# Editing a minibinder against a Carnobacterium thioredoxin family protein

The surface covered by the binder was largely helical, mixing hydrophobic and charged side chains, with loops along its edge. It belonged to a thioredoxin family protein from Carnobacterium, and the binder was a 74-residue minibinder with three helices. All structures and binding effects here were computed, and however plausible, none was measured.

Target sequence: MAQLNLSAKQMVIYKRIAMLTFLILTLSSCGIASETDAPENTGTLDSSNIEQLIIEKEISMYEGLLESDNVEKISLLDLKKLSENITENKLIYFGRPTCMYCRKLFIENGKRFEDSNMKILYVDTDSIPKEEKSTLENYGIEEVPSFIQLTGNGNFDKVETVEFERMIDHE

Starting design: QRERSRRFRRAIQAFLEVLERGSSSSSSDDEIRYLLTAMLDFALPPGPPKHKVDDDDDDDNAEQIRLFQALLNQ

Structure prediction before any mutation:
Amino acid sequence: MAQLNLSAKQMVIYKRIAMLTFLILTLSSCGIASETDAPENTGTLDSSNIEQLIIEKEISMYEGLLESDNVEKISLLDLKKLSENITENKLIYFGRPTCMYCRKLFIENGKRFEDSNMKILYVDTDSIPKEEKSTLENYGIEEVPSFIQLTGNGNFDKVETVEFERMIDHE
Amino acid sequence: QRERSRRFRRAIQAFLEVLERGSSSSSSDDEIRYLLTAMLDFALPPGPPKHKVDDDDDDDNAEQIRLFQALLNQ
């Protein structure tokens, strides 16, 4: 009962999400119903337009999540200065809106992340000129999404994605 | 496989219905986040795959489109 002290607005959200989950599950067990669902047939819509719309919404949601109070966007120059001068550990995220796995990571964790006290510093690799991207090797970053924790004096540790997800749950 | 395709198509339909409401409220964002997560889970490979930092942007999105189309065509 304590978890039911949510506002009426939150209760509506939970009811809608539960209904969507139930609808998806129940309709998947009723394959015959797809015969009566002809107006939703992909033959009436260009499927590349639908997928592009979905990707555009993914990018928009990713960018919105990375603009939250939990996130400070920094440059490579900011990162260099910070790595030399910090007095406490800092979690650095390297990613880009054009990476579907970066989008998946933040979209699937989005509500938990926004509701947490977790703070990250974000380096958007799409904002780095191509000739400067090799400097990411100084931080051991060859792939995105990637995380490091700065530990001072130019030192850092790699943080695996599953560890990032676990950190959200503890904040 | 046909079951995943049906569930994916139903998730797309629900997504379009939420967009047609035209609301940008926090409740619509939560519904859209849930539906995008479901569509990504249905279509993308399991585990935490990654892209090279210098991969071509167009290739990444084209790969997702191919995975979605393959799922729709089952």

Each round edited the incumbent, the best design so far, and was compared with it.

## Round 1

The edits were L to Q at position 40 and F to Y at position 68, and the modelled interface improved. In the second helix, L40 had packed against target E58 and K104; Q40 still met K104 and hydrogen-bonded to E58. In the third helix, Y68 kept target I54 but lost E51. An amide plausibly suited its charged neighbours better than leucine, although neither edit was tested alone. Both were carried forward.

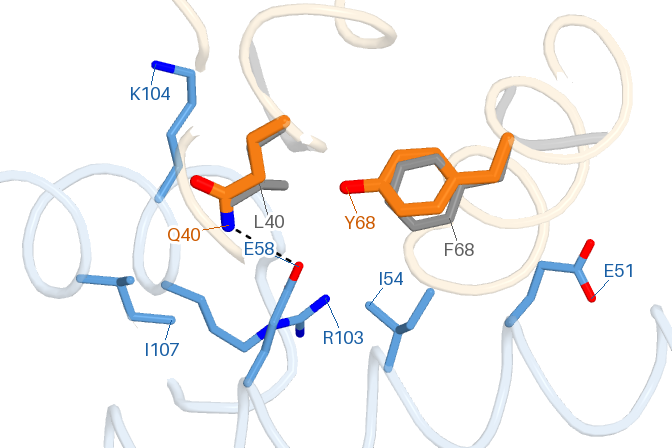
The edits at positions 40 and 68 near target E51, I54, E58 and K104, with old side chains gray, new ones orange and target residues blue. The close-ups each come from a single predicted structure, whose polar contacts are dashed; only those that persist from model to model count as bonds in the text.

## Round 2

Changing L to V at position 36 gave a design predicted to bind worse. Both side chains touched target E58 and I107 from the second helix, so the contacts did not explain the decline. Valine, shorter and less suited to helices, may have fitted less snugly. Leucine stayed.

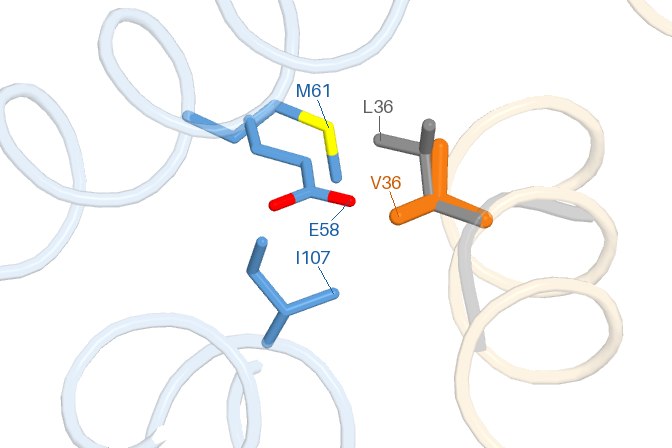
L to V at position 36 near target E58, M61 and I107, with the old binder laid onto the new pose.

## Round 3

With E to M at position 3, the prediction hardly moved. This first-helix residue exchanged a contact with target L27 for one with S28, apparently to no advantage, and the incumbent stood.

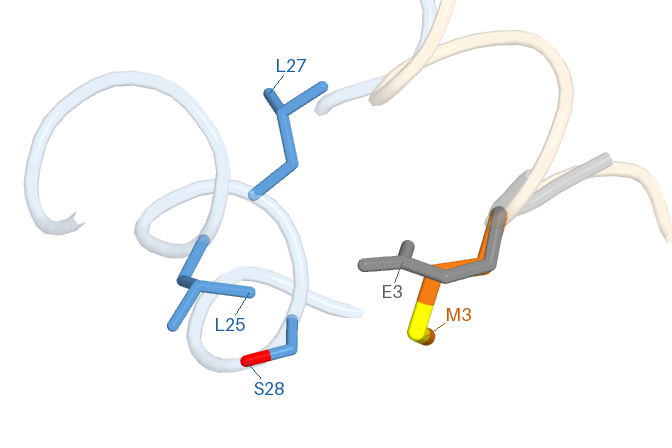
E to M at position 3 beside target L25, L27 and S28.

## Round 4

D to K at position 41 and H to N at position 51 together came out level with the incumbent. In the second helix, D41 had formed a salt bridge with target K104 while lying near the like-charged E108; K41 made no lasting contact, so attraction and repulsion may have cancelled. In the loop, N51 kept the backbone hydrogen bond to target V144. Neither edit was retained.

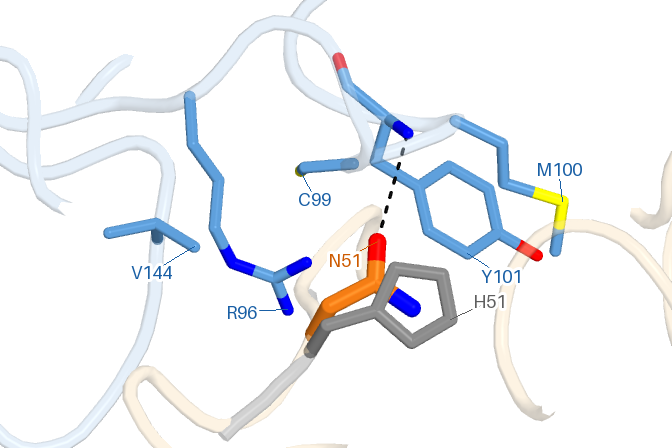
H to N at position 51 among target C99, M100, Y101 and V144.

## Round 5

On its own, H to N at position 51 left the modelled interaction essentially unchanged. Histidine had packed against target C99, M100 and Y101, whereas asparagine touched C99 and hydrogen-bonded to the backbone of the other two. The backbone bond to target V144 persisted, perhaps explaining the tolerance. Histidine remained.

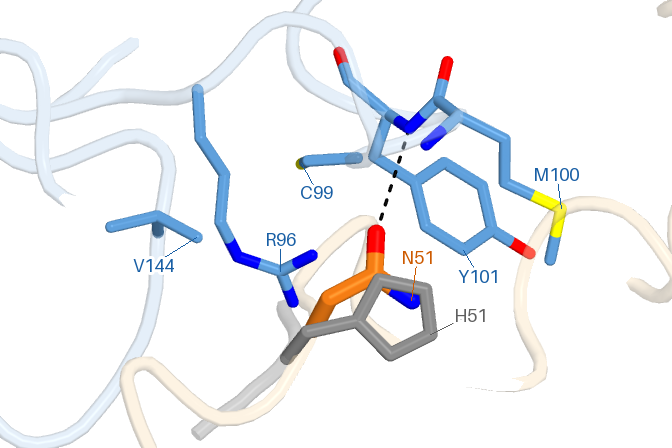
H to N at position 51 with target R96, C99, M100, Y101 and V144.

## Round 6

After D to V at position 60 and Q to L at position 64, the modelled interface deteriorated sharply. In the third helix, V60 gave up a salt bridge with target R96 and only grazed T98 and M100. L64 still packed against target I55 and M100 but could not reproduce glutamine's hydrogen bonds to E58 and R103. Leaving those charges without partners was a likely cost, though its division between the rejected edits was unknown.

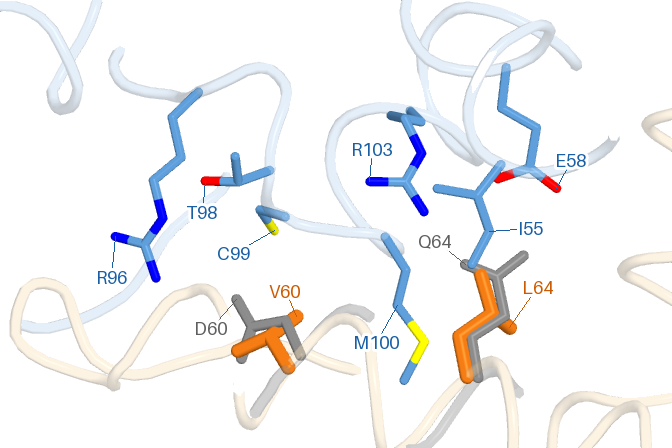
The edits at positions 60 and 64 near target E58, R96, M100 and R103.

## Round 7

R to E at position 33, combined with Q to E at position 64, was inferior by the score. In the second helix, E33 lost arginine's salt bridge with target E114, although it hydrogen-bonded to the backbone of G110 and K111. Binder E64 formed a salt bridge with target R103 but lay near the negative E58, which glutamine had hydrogen-bonded. Either charge change could have been responsible, and both were dropped.

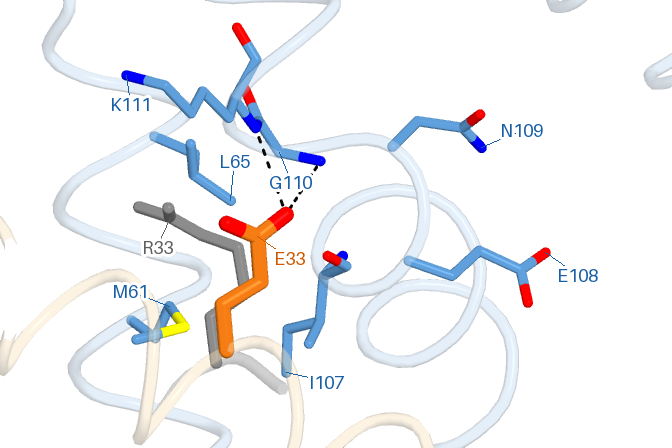
R to E at position 33 near target M61, I107, G110 and K111.

## Round 8

The pairing of D to N at position 41 and Q to S at position 69 was predicted to bind about equally well. N41 only brushed target K104, shedding both the salt bridge and the repulsion from E108. In the third helix, S69 replaced packing against target E51 with hydrogen bonding. Neither edit was kept.

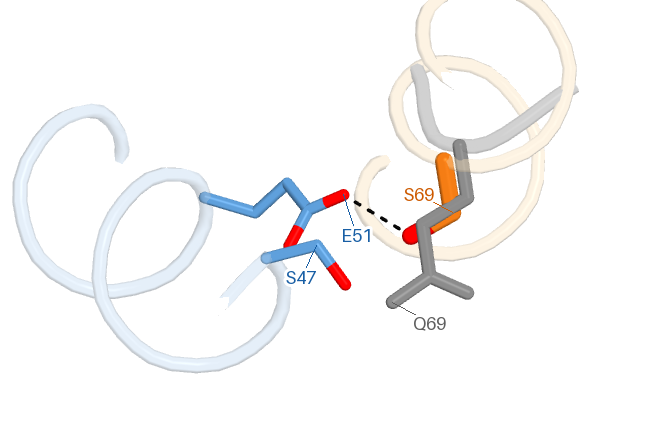
Q to S at position 69 beside target S47 and E51.

## Round 9

D to S at position 57 made no appreciable difference to the prediction. This loop residue lost its salt bridge with target R96 and its hydrogen bond to T98, but also escaped the like charge of target D126. The effects may have balanced, and aspartate stayed.

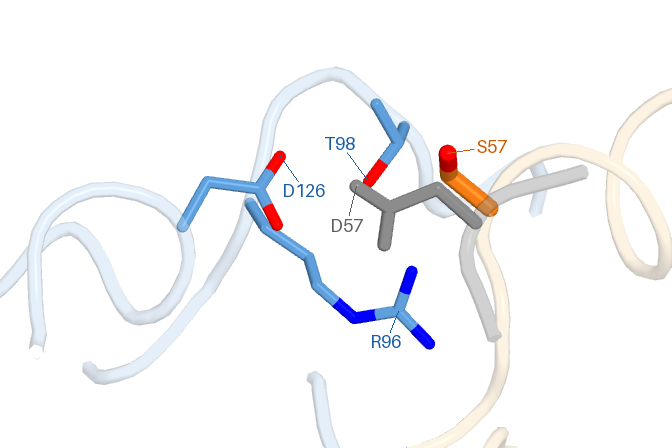
D to S at position 57 with target R96, T98 and D126.

## Round 10

With L to F at position 16 and I to P at position 32, the modelled interaction got weaker. In the first helix, F16 reached beyond target I50 to L53 and I54. P32, however, lost isoleucine's packing on target K57 and scarcely met M61, and the pose shifted. Proline may have disturbed the second helix, or the larger ring may have displaced the binder. Both edits were discarded.

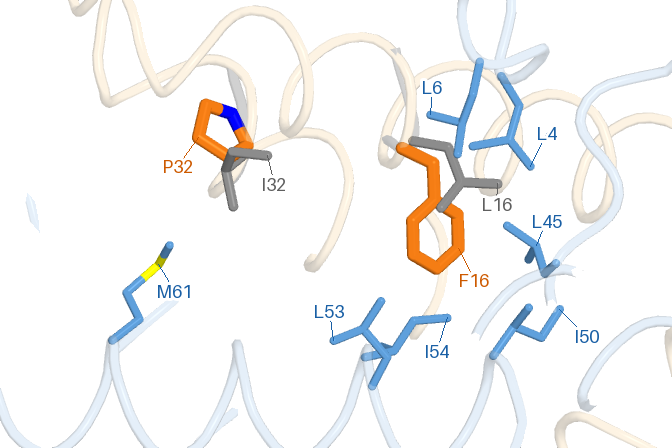
The edits at positions 16 and 32 near target I50, L53, I54 and M61, with the old binder laid onto the new pose.

## Round 11

Changing F to L at position 42 produced a tie in the prediction. Phenylalanine had reached target I24 from the second helix, while leucine found no stable partner. That contact seemed dispensable, but the incumbent was unchanged.

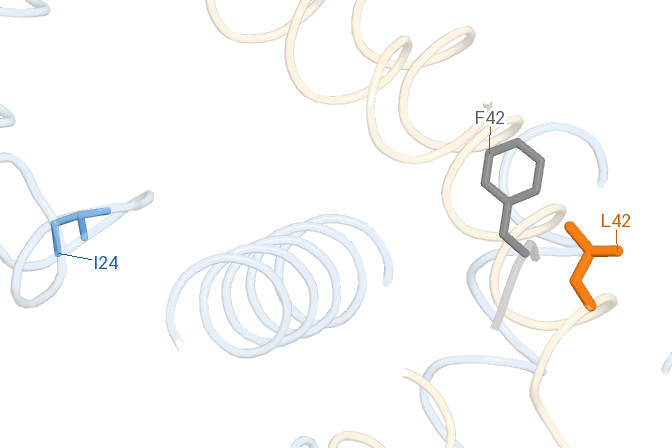
F to L at position 42 beside target I24.

## Round 12

R to K at position 7 was neither superior nor inferior by the score. In the first helix, lysine preserved the packing against target I24 and L25 without arginine's hydrogen bond to the L25 backbone, suggesting that this bond added little. Arginine remained.

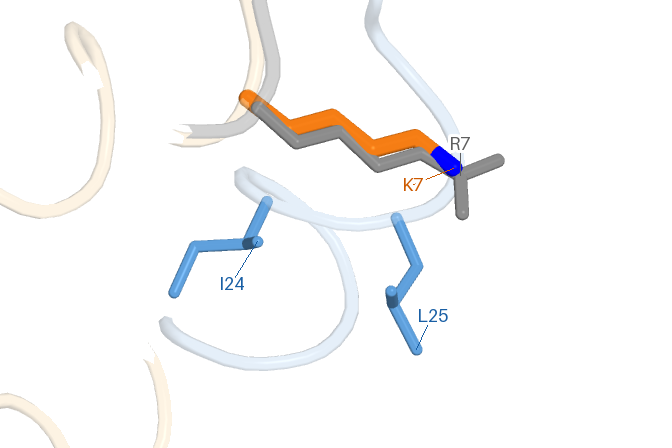
R to K at position 7 against target I24 and L25.

## Round 13

The edit P to K at position 48 came out ahead in the prediction. This loop proline had made no sustained target contact. Lysine formed salt bridges with target E108 and E165 and packed against T161 and V162, while binder P45 gained a contact with target Y101. A long, positive side chain probably suited this acidic patch, and the design became the incumbent.

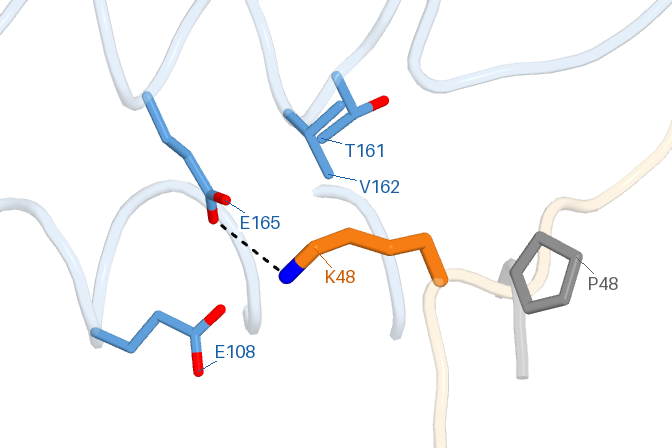
P to K at position 48 among target E108, T161, V162 and E165.

## Round 14

K to R at position 52 and I to R at position 65 left predicted binding much as before. Loop residue 52 still bonded to target R96 through its backbone. In the third helix, R65 retained packing against target E51 and I55 and added a hydrogen bond to Q52, without evident benefit. Neither edit was adopted.

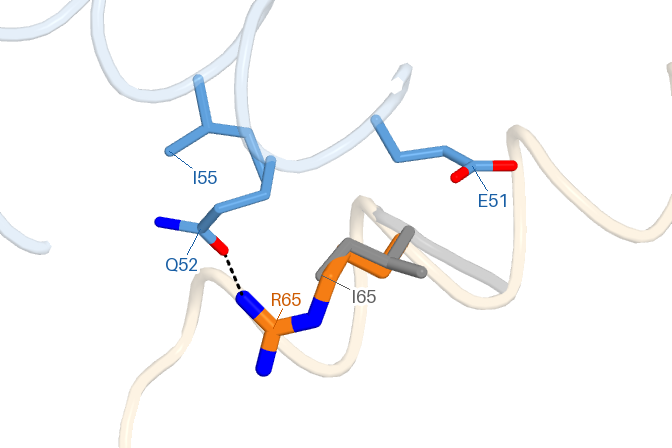
I to R at position 65 beside target E51, Q52 and I55.

## Round 15

The design with L to P at position 36 and V to I at position 53 was predicted to bind far worse. L36 had packed against target E58, M61 and I107, while loop residue V53 had nestled against target T125, L136 and I141 to E143. The variant could not be placed reliably, so its contacts were unknown. Proline may have broken the helix, but crowding by isoleucine could not be excluded. Both edits were rejected.

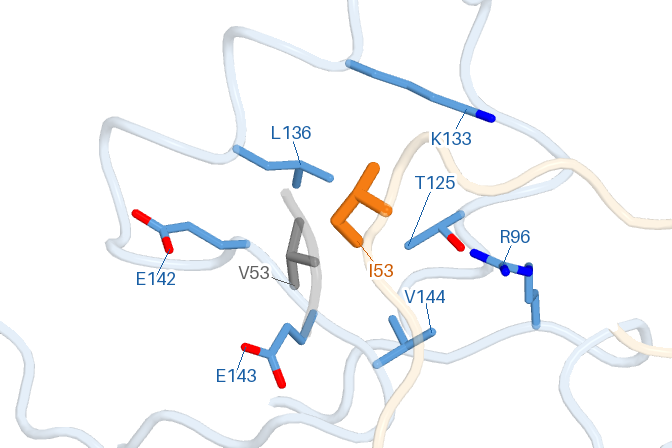
V to I at position 53 near target T125, L136, E142 and E143.

## What the predictions favored

The best design came from round 13 and carried Q40, K48 and Y68. It was predicted to bind better than the starting design, with a confidently modelled interface.

Final design: QRERSRRFRRAIQAFLEVLERGSSSSSSDDEIRYLLTAMQDFALPPGKPKHKVDDDDDDDNAEQIRLYQALLNQ

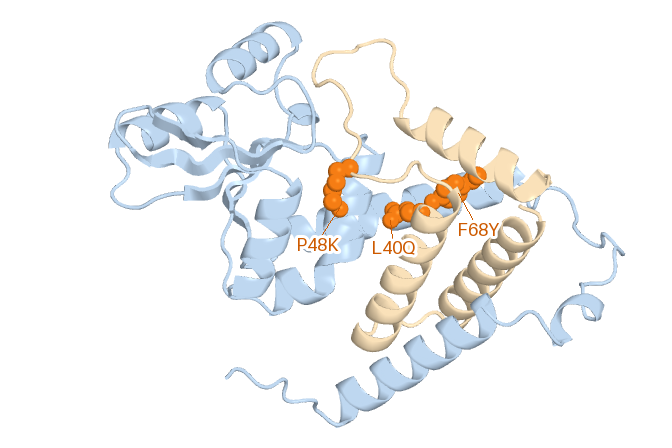
The final complex, with the target pale blue, the binder pale orange and side chains differing from the start as orange spheres.

The predictions favored a long positive side chain at binder position 48, facing target E108 and E165, and leucine at position 36, against target E58, M61 and I107. These single edits gave the clearest evidence. Paired edits supported Q40 with Y68, and keeping binder D60 and Q64 as polar partners for target R96, E58 and R103. The modelled interface also rested on binder F15 and I32 packing against the target helix bearing K57, R33 pairing with target E114, and backbone bonds from the loop to target E142 and V144.

The edits tried at binder positions 3, 7, 41, 42, 51, 52, 57, 65 and 69 brought little predicted change. The predictions argued against shortening L36 and, less directly, against proline in the second helix, hydrophobic replacements at positions 60 and 64, and added negative charge at positions 33 and 64.